User: The target is a transporter-associated domain-containing protein: MEEIIGDIKDEFDDEESGNKKIDDFTYIFEGKTMINDVCKAMALPTDTFETTRGDSDSLAGLVLEIAGKFPLVNEEVIAGDFTFVPLEINKNRLDKIRVVIREKETAA

The starting nanobody, numbered sequentially along its chain: QVQLVESGGGLVQAGGSLRLSCAASGSISGISLMGWYRQAPGKQRELVAAITTGGKINYGDFVKGRFTISRGNAKNTVYLQMNSLSVEDTAVYYCAAVRRGGGGYWYAYWGQGTQVTVSS

Modelled complex:
């Protein structure tokens, strides 16, 4: 399956070079990916993270702002319906981040 | 490149106090956060305290009001006042600085650590 993921490039991968859609609720982005591009890729409003991003322009900056620290690999950083998980930290750099959005239940 | 130099660690009896200091040098423009982490043998490194350039402070849950982080006037020095120390606070304490780099990347820099040992 790992080879299939690497060989199967969808339209998201082409538009967001180096980024991957895992399923409807889970994406992996490079840490340098701009917050607005994360929102576009996940079909979210561009102001989704406006209250939490501070002065940050990138996903890595967003995650640091939310966490208030430099998170460890596999440490969950939670903001509202979103969970951010650092997957790779290379040479002190936050390089890959899994972004998970919780499926909302429809209220009656 | 950012270099971090810690000082102030040592041996102290339970209930006592220590003050840690850390100075950053090198490419310190762009540091957005400085702080302290600790690691006891066999445990993962954990946050003690962090302070942003905007003055926002985050403490580890175990601190419970006993420790205070502060920043020097030049914003390249950070201090940790540790009061009411207990044996569970024994660990190597690392200074950390988080710096924005080019291309949207963010980097963490670490000191070599200073040992804090609390005896009962």
């Amino acid at each position: 399956m790992e080879e299939i993921i690497g060989d199967i490039k969808d339209e998201f991968d082409d538009e967001e070079s180096g980024n991957k859609k895992i399923d409807d609720f889970t994406y992996i982005f490079e840490g340098k990916t701009m917050i607005n591009d994360v929102c576009k890729a996940m079909a979210l409003p561009t102001d989704t993270f406006e209250t939490t991003r501070g002065d940050s322009d990138s996903l890595a900056g967003l995650v640091l702002e939310i966490a208030g620290k430099f998170p460890l690999v596999n440490e969950e950083v939670i903001a509202g319906d979103f969970t951010f998980v650092p997957l790779e930290i290379n040479k002190n750099r936050l390089d890959k981040i899994r972004v998970v959005i919780r499926e909302k239940e429809t209220a009656a | 490149q950012v270099q971090l130099v810690e000082s102030g660690g040592g041996l102290v009896q339970a209930g006592g106090s220590l003050r840690l200091s850390c100075a950053a040098s090198g490419s310190i423009s762009g540091i957005s956060l400085m702080g302290w982490y600790r690691q006891a043998p066999g445990k993962q490194r954990e946050l003690v305290a962090a302070i942003t350039t905007g003055g926002k402070i985050n403490y580890g849950d175990f601190v419970k009001g006993r420790f205070t982080i502060s920043r020097g006037n030049a914003k390249n020095t950070v201090y940790l006042q540790m009061n009411s120390l207990s044996v569970e606070d024994t660990a190597v304490y690392y200074c950390a600085a988080v710096r924005r780099g080019g291309g949207g990347y963010w980097y963490a820099y670490w000191g070599q650590g200073t040992q804090v040992t609390v005896s009962s």

Every structure and binding outcome here comes from prediction, not measurement.

The binder's Tyr105, in CDR3, rests against target Lys32 and Arg93. In what direction, if any, would Tyr105→Gly move binding?

Reply: Downward, by prediction, with no reliable pose. Glycine probably leaves those long side chains uncovered and loosens the loop.

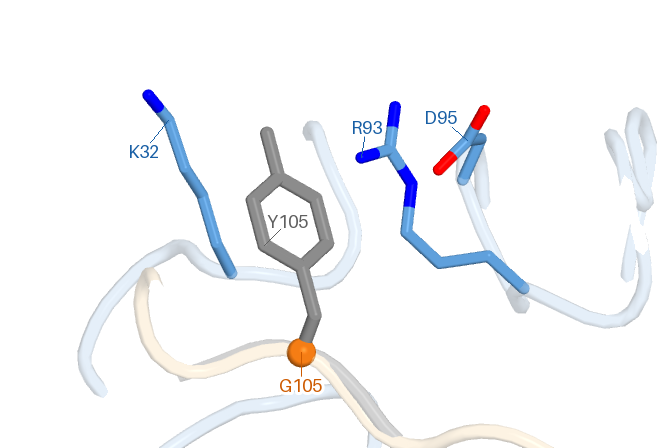
Tyr105→Gly overlaid on the earlier pose near target Lys32 and Arg93, with the old residue gray, the new orange and the target blue. In every panel, a dashed line is a polar contact in that particular model; the description keeps to bonds found in a majority of the models.

User: CDR3's Trp106 touches target Ala60, Gly61 and Leu64, hydrogen-bonds to Ser58 and pairs backbones with Leu94. Would Trp106→Tyr outcompete the starting design?

Reply: Yes, by a wide predicted margin, so it becomes the baseline for further substitutions. Tyrosine keeps everything but the Ser58 bond. Its smaller ring may fit the target helix better.

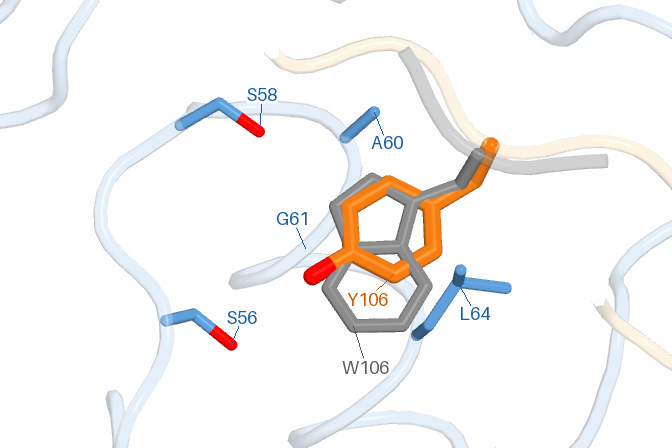
Trp106→Tyr beside target Ser58, Ala60, Gly61 and Leu64.

User: CDR2's Lys56 forms a salt bridge with target Glu65, while CDR3's Val98 meets target Phe70 and Gly103 grazes target Lys32. Should I worry about combining Lys56→His, Val98→Phe and Gly103→Gln?

Reply: Yes, binding is predicted to worsen sharply, and no dependable pose emerges. Lost charge or crowding at Phe70 could contribute, but the effects cannot be separated.

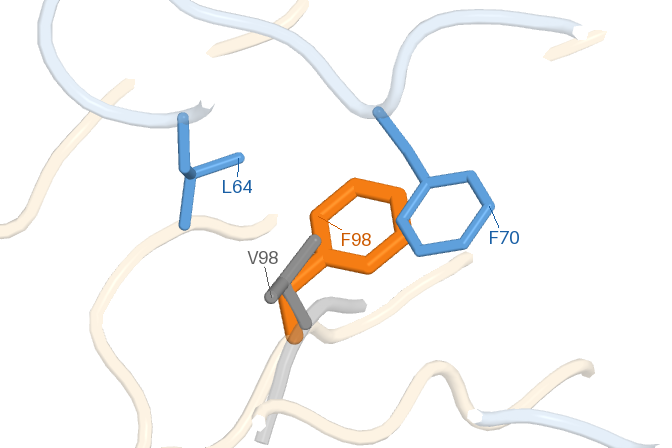
Val98→Phe beside target Leu64 and Phe70.

User: CDR3's Tyr107 lies against target Arg93. How does Tyr107→Gln look?

Reply: Poor; modelled binding deteriorates. Glutamine hydrogen-bonds to target Arg93 and the Lys91 backbone, and binder Arg100 gains a salt bridge to target Asp57. However, binder Tyr106 loses its backbone bond to target Leu94, which may matter more.

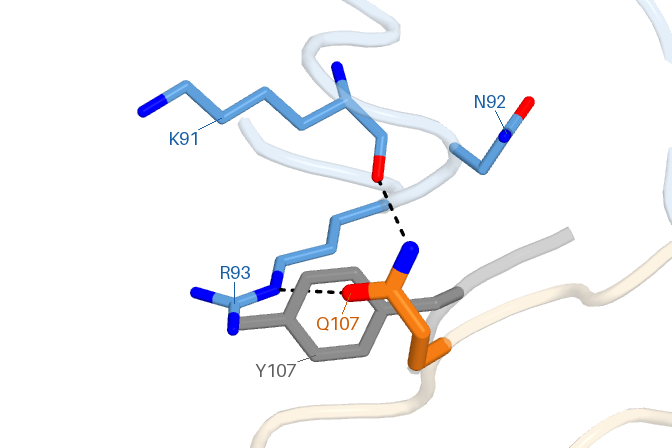
Tyr107→Gln beside target Lys91, Asn92 and Arg93.

User: In CDR3, Gly104's backbone bonds to target Ser58, Tyr105 covers target Lys32 and Arg93, and Tyr106 meets the target's helix and Leu94. Summarise the consequence of Gly104→Arg, Tyr105→Ala and Tyr106→Arg together.

Reply: Greatly reduced predicted binding, with no trustworthy pose. The design removes two rings and adds positive charge near basic target residues, either of which could hurt.

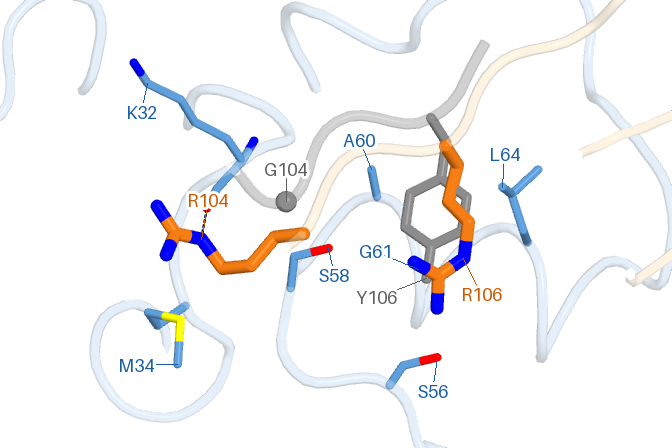
Gly104→Arg and Tyr106→Arg near target Lys32, Ser58 and Leu64.

User: Does Gly104→Ser alone, at that Ser58 contact, favour or disfavour binding?

Reply: It strongly disfavours predicted binding. Serine keeps the bond and adds contact with target Lys32, so the contacts don't explain the drop. The loop may need a backbone shape that glycine adopts most easily.

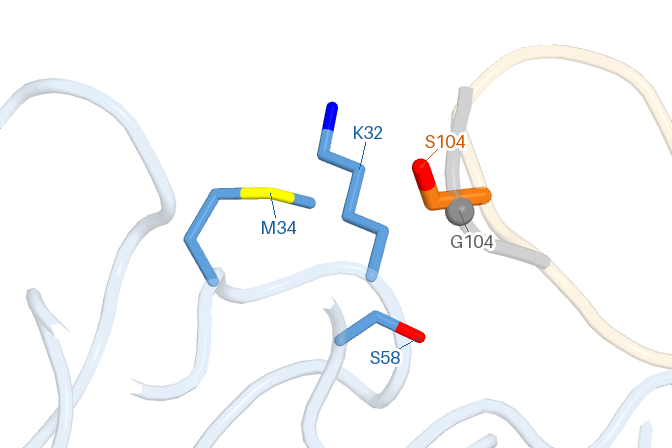
Gly104→Ser beside target Lys32, Met34 and Ser58.

User: CDR3's Ala108 touches target Phe70 and pairs backbones with Asn92. Which way, if any, would Ala108→Lys move binding?

Reply: Steeply downward in the prediction, leaving the pose uncertain. A charged side chain probably sits badly beside the hydrophobic Phe70.

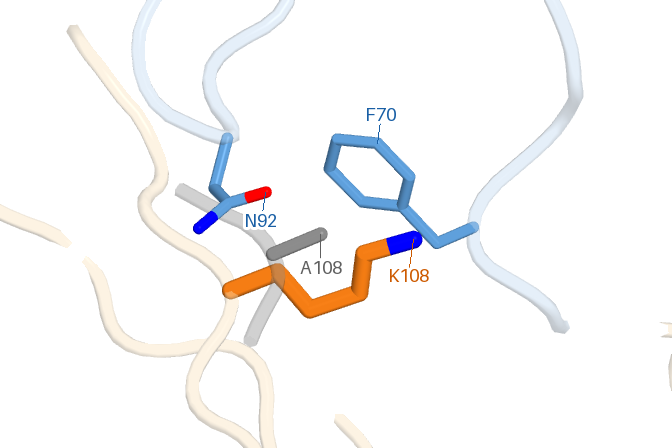
Ala108→Lys beside target Phe70 and Asn92.

User: CDR2's Asn58 hydrogen-bonds to the target backbone at Ala67 and Gly68. Would Asn58→Leu outcompete the baseline?

Reply: No, it is expected to lose. Leucine leans on target Gly68 and Lys69, which apparently does not repay the lost hydrogen bonds in this design.

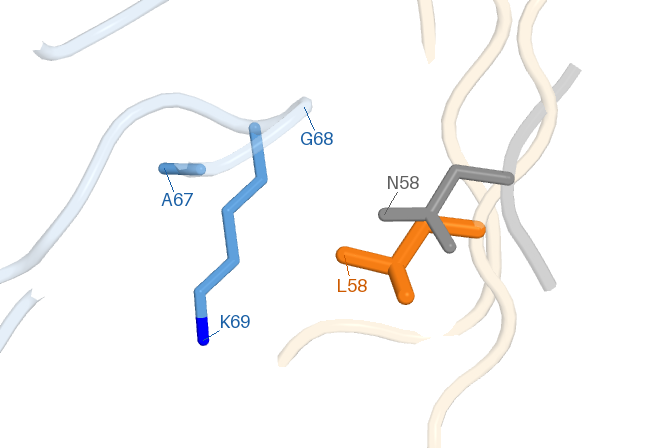
Asn58→Leu beside target Ala67, Gly68 and Lys69.

User: Back at the binder ring lying on target Arg93, how does Tyr107→Leu look?

Reply: Very poor; computed binding falls sharply. Leucine still touches Arg93, and binder Arg100 and Ala108 gain contacts with target Asp55 and Asn92, respectively. Yet the bond to target Leu94 disappears again, suggesting that Tyr107 holds the neighbouring backbone in place.

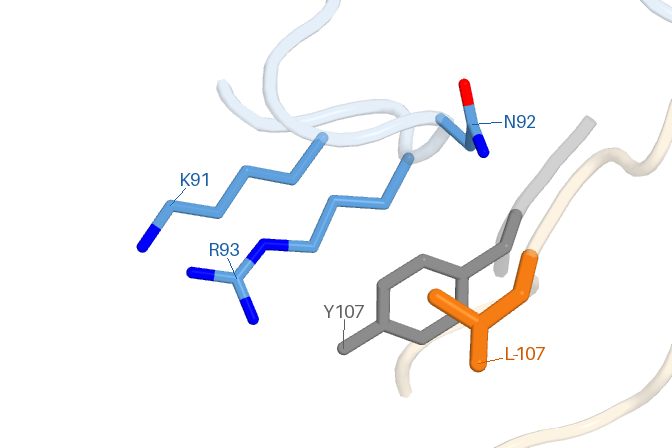
Tyr107→Leu beside target Lys91, Asn92 and Arg93.

User: Summarise the consequence of Gly104→His, where the binder backbone bonds to target Ser58.

Reply: Reduced predicted binding, although histidine keeps that bond and reaches target Lys32 and Met34. The smaller serine fares worse, so losing glycine's flexibility is a likelier cause than bulk alone.

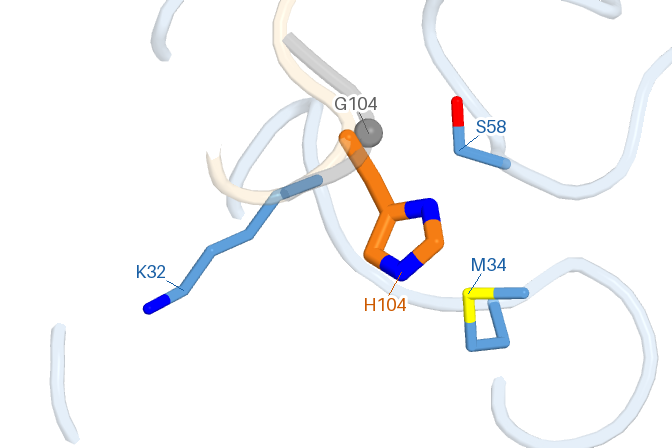
Gly104→His beside target Lys32, Met34 and Ser58.

User: CDR2's Thr52 has no consistent contact with the target. Does Thr52→Met favour or disfavour binding?

Reply: It favours predicted binding and joins the baseline. Methionine reaches target Leu64 and Glu65, while binder Asn58 and Val98 gain packing against target Gly68 and Leu64, respectively. The longer, flexible side chain probably fills a gap beside the helix.

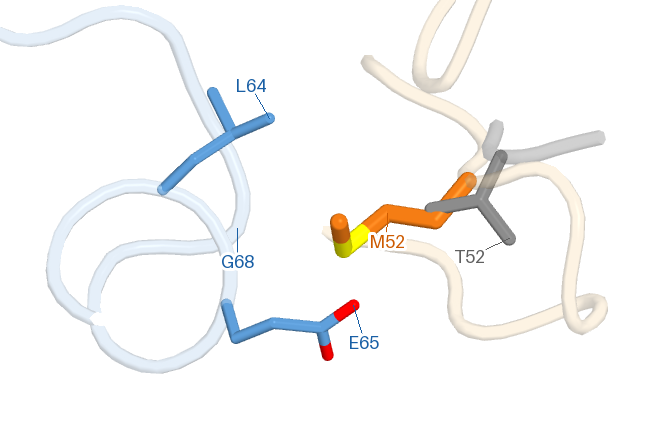
Thr52→Met beside target Leu64, Glu65 and Gly68.

User: Binder Tyr106 still meets target Ala60, Gly61, Leu64 and Leu94. Where, if anywhere, would Tyr106→Trp move binding now?

Reply: Far downward, by prediction. Tryptophan keeps those contacts and regains the bond to target Ser58, but binder Met52 loses target Leu64. The extra bond seemingly cannot offset a poorer fit.

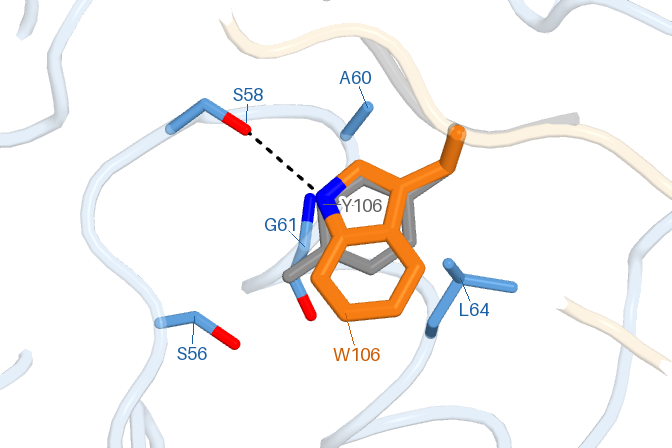
Tyr106→Trp beside target Ser58, Ala60, Gly61 and Leu64.

User: On the binder, Lys56 bonds to target Glu65's backbone, Tyr105 touches target Gly31, Lys32 and Arg93, and Ala108 meets target Phe70 and Asn92. Would a design with Lys56→Arg, Tyr105→Glu and Ala108→Leu outcompete the baseline?

Reply: Yes, it is predicted to, and all three carry forward. Arg56 bonds to the target backbone at Glu65 and Ile66, Glu105 forms a salt bridge with target Arg93, and Leu108 extends to target Pro71 and Ile89. Binder Tyr109 and Trp110 pick up target Asn92 and Leu72, respectively, though Met52 loses target Leu64. Charge pairing and fuller hydrophobic packing may both help, but no substitution earns the credit alone.

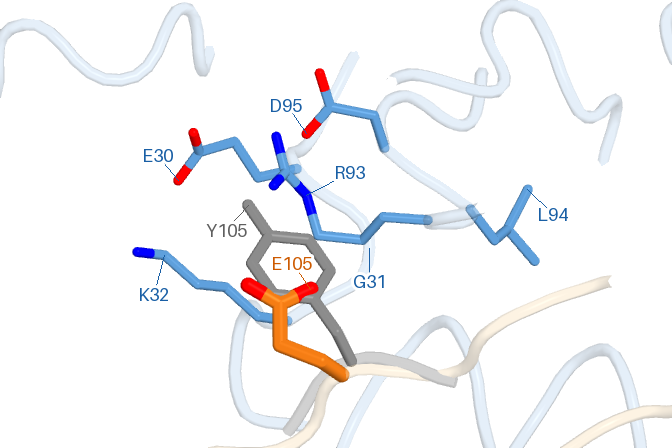
Tyr105→Glu beside target Gly31, Lys32 and Arg93.

User: With binder Arg56 and Leu108 so placed, and Tyr106 on the target helix, how do Arg56→Lys, Tyr106→Trp and Leu108→Ala look together?

Reply: Very poor; modelled binding drops steeply. Lysine only brushes target Glu65 and Ile66, tryptophan lacks the bond to target Leu94, and alanine misses target Pro71 and Ile89. Nearby packing on target Lys32 and Asn92 also thins. Tryptophan alone is costly in earlier designs, so the other reversions' share is unclear.

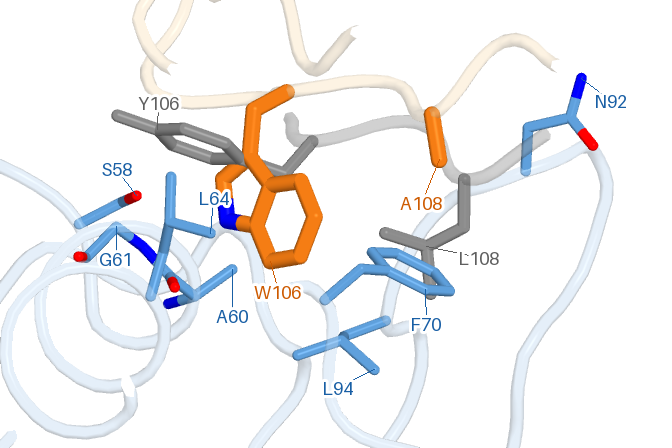
Tyr106→Trp and Leu108→Ala near target Leu64, Phe70, Asn92 and Leu94.

User: Binder Asn58 now bonds only to target Ala67's backbone. Should I worry about Asn58→Leu on this baseline?

Reply: No, predicted binding is about the same, and the baseline keeps asparagine. Leucine touches target Lys69, and binder Leu33 gains target Gly68. With less hydrogen bonding to lose here, packing may make up the difference.

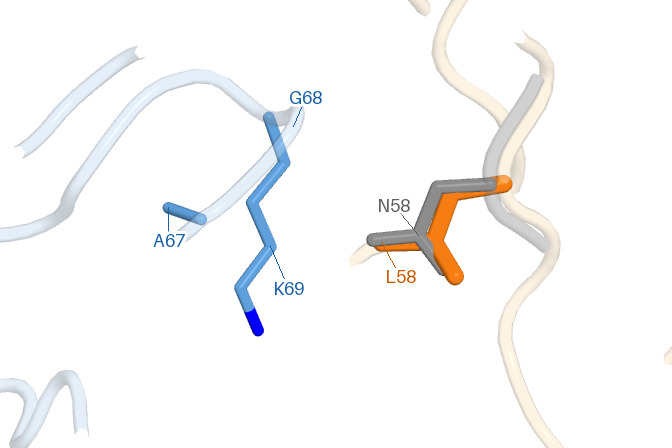
Asn58→Leu beside target Ala67, Gly68 and Lys69.

User: Binder Glu105 touches target Lys32 and pairs its charge with Arg93. Does Glu105→Leu favour or disfavour binding?

Reply: It strongly disfavours computed binding. Leucine retains only Lys32, binder Tyr107 and Tyr109 lose target Asn92, and Trp110 loses target Leu72. The salt bridge probably helps seat this whole stretch.

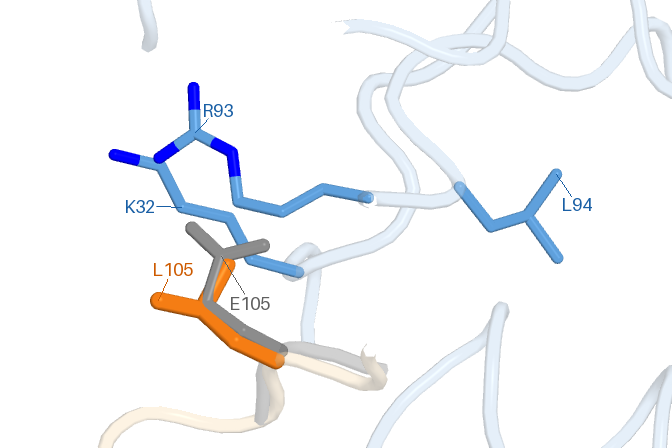
Glu105→Leu beside target Lys32, Arg93 and Leu94.

User: Which design comes out best overall?

Reply: The one carrying Thr52→Met, Lys56→Arg, Tyr105→Glu, Trp106→Tyr and Ala108→Leu, predicted to bind far better than the start: QVQLVESGGGLVQAGGSLRLSCAASGSISGISLMGWYRQAPGKQRELVAAIMTGGRINYGDFVKGRFTISRGNAKNTVYLQMNSLSVEDTAVYYCAAVRRGGGGEYYLYWGQGTQVTVSS

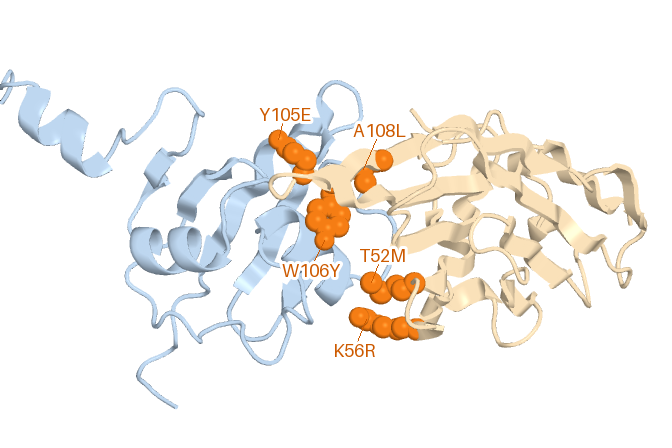
The final complex, with the target pale blue, the binder pale orange and the changed side chains as orange spheres.

User: What does this target want from a binder?

Reply: The predictions favour a CDR3 whose backbone bonds to target Ser58, Asn92 and Leu94. Along that loop they prefer glycine at 104, glutamate at 105 facing target Arg93, tyrosine at 106 against the target helix, and tyrosine at 107, apparently supporting the backbone pairing.

In CDR2, they favour methionine at 52, long enough to reach the helix. Binder Arg56, which donates hydrogen bonds, and Leu108, which is hydrophobic, also look suitable, though neither is tested alone. Binder Tyr37, Val98 and Trp110 join Leu108 around target Phe70, and position 58 tolerates leucine only in some contexts.

They argue against replacing the binder's Gly104 or Tyr107, and against glycine or leucine at 105, tryptophan at 106 and lysine at 108. Extra contacts do not improve predicted binding when they come at the cost of the backbone bond to target Leu94.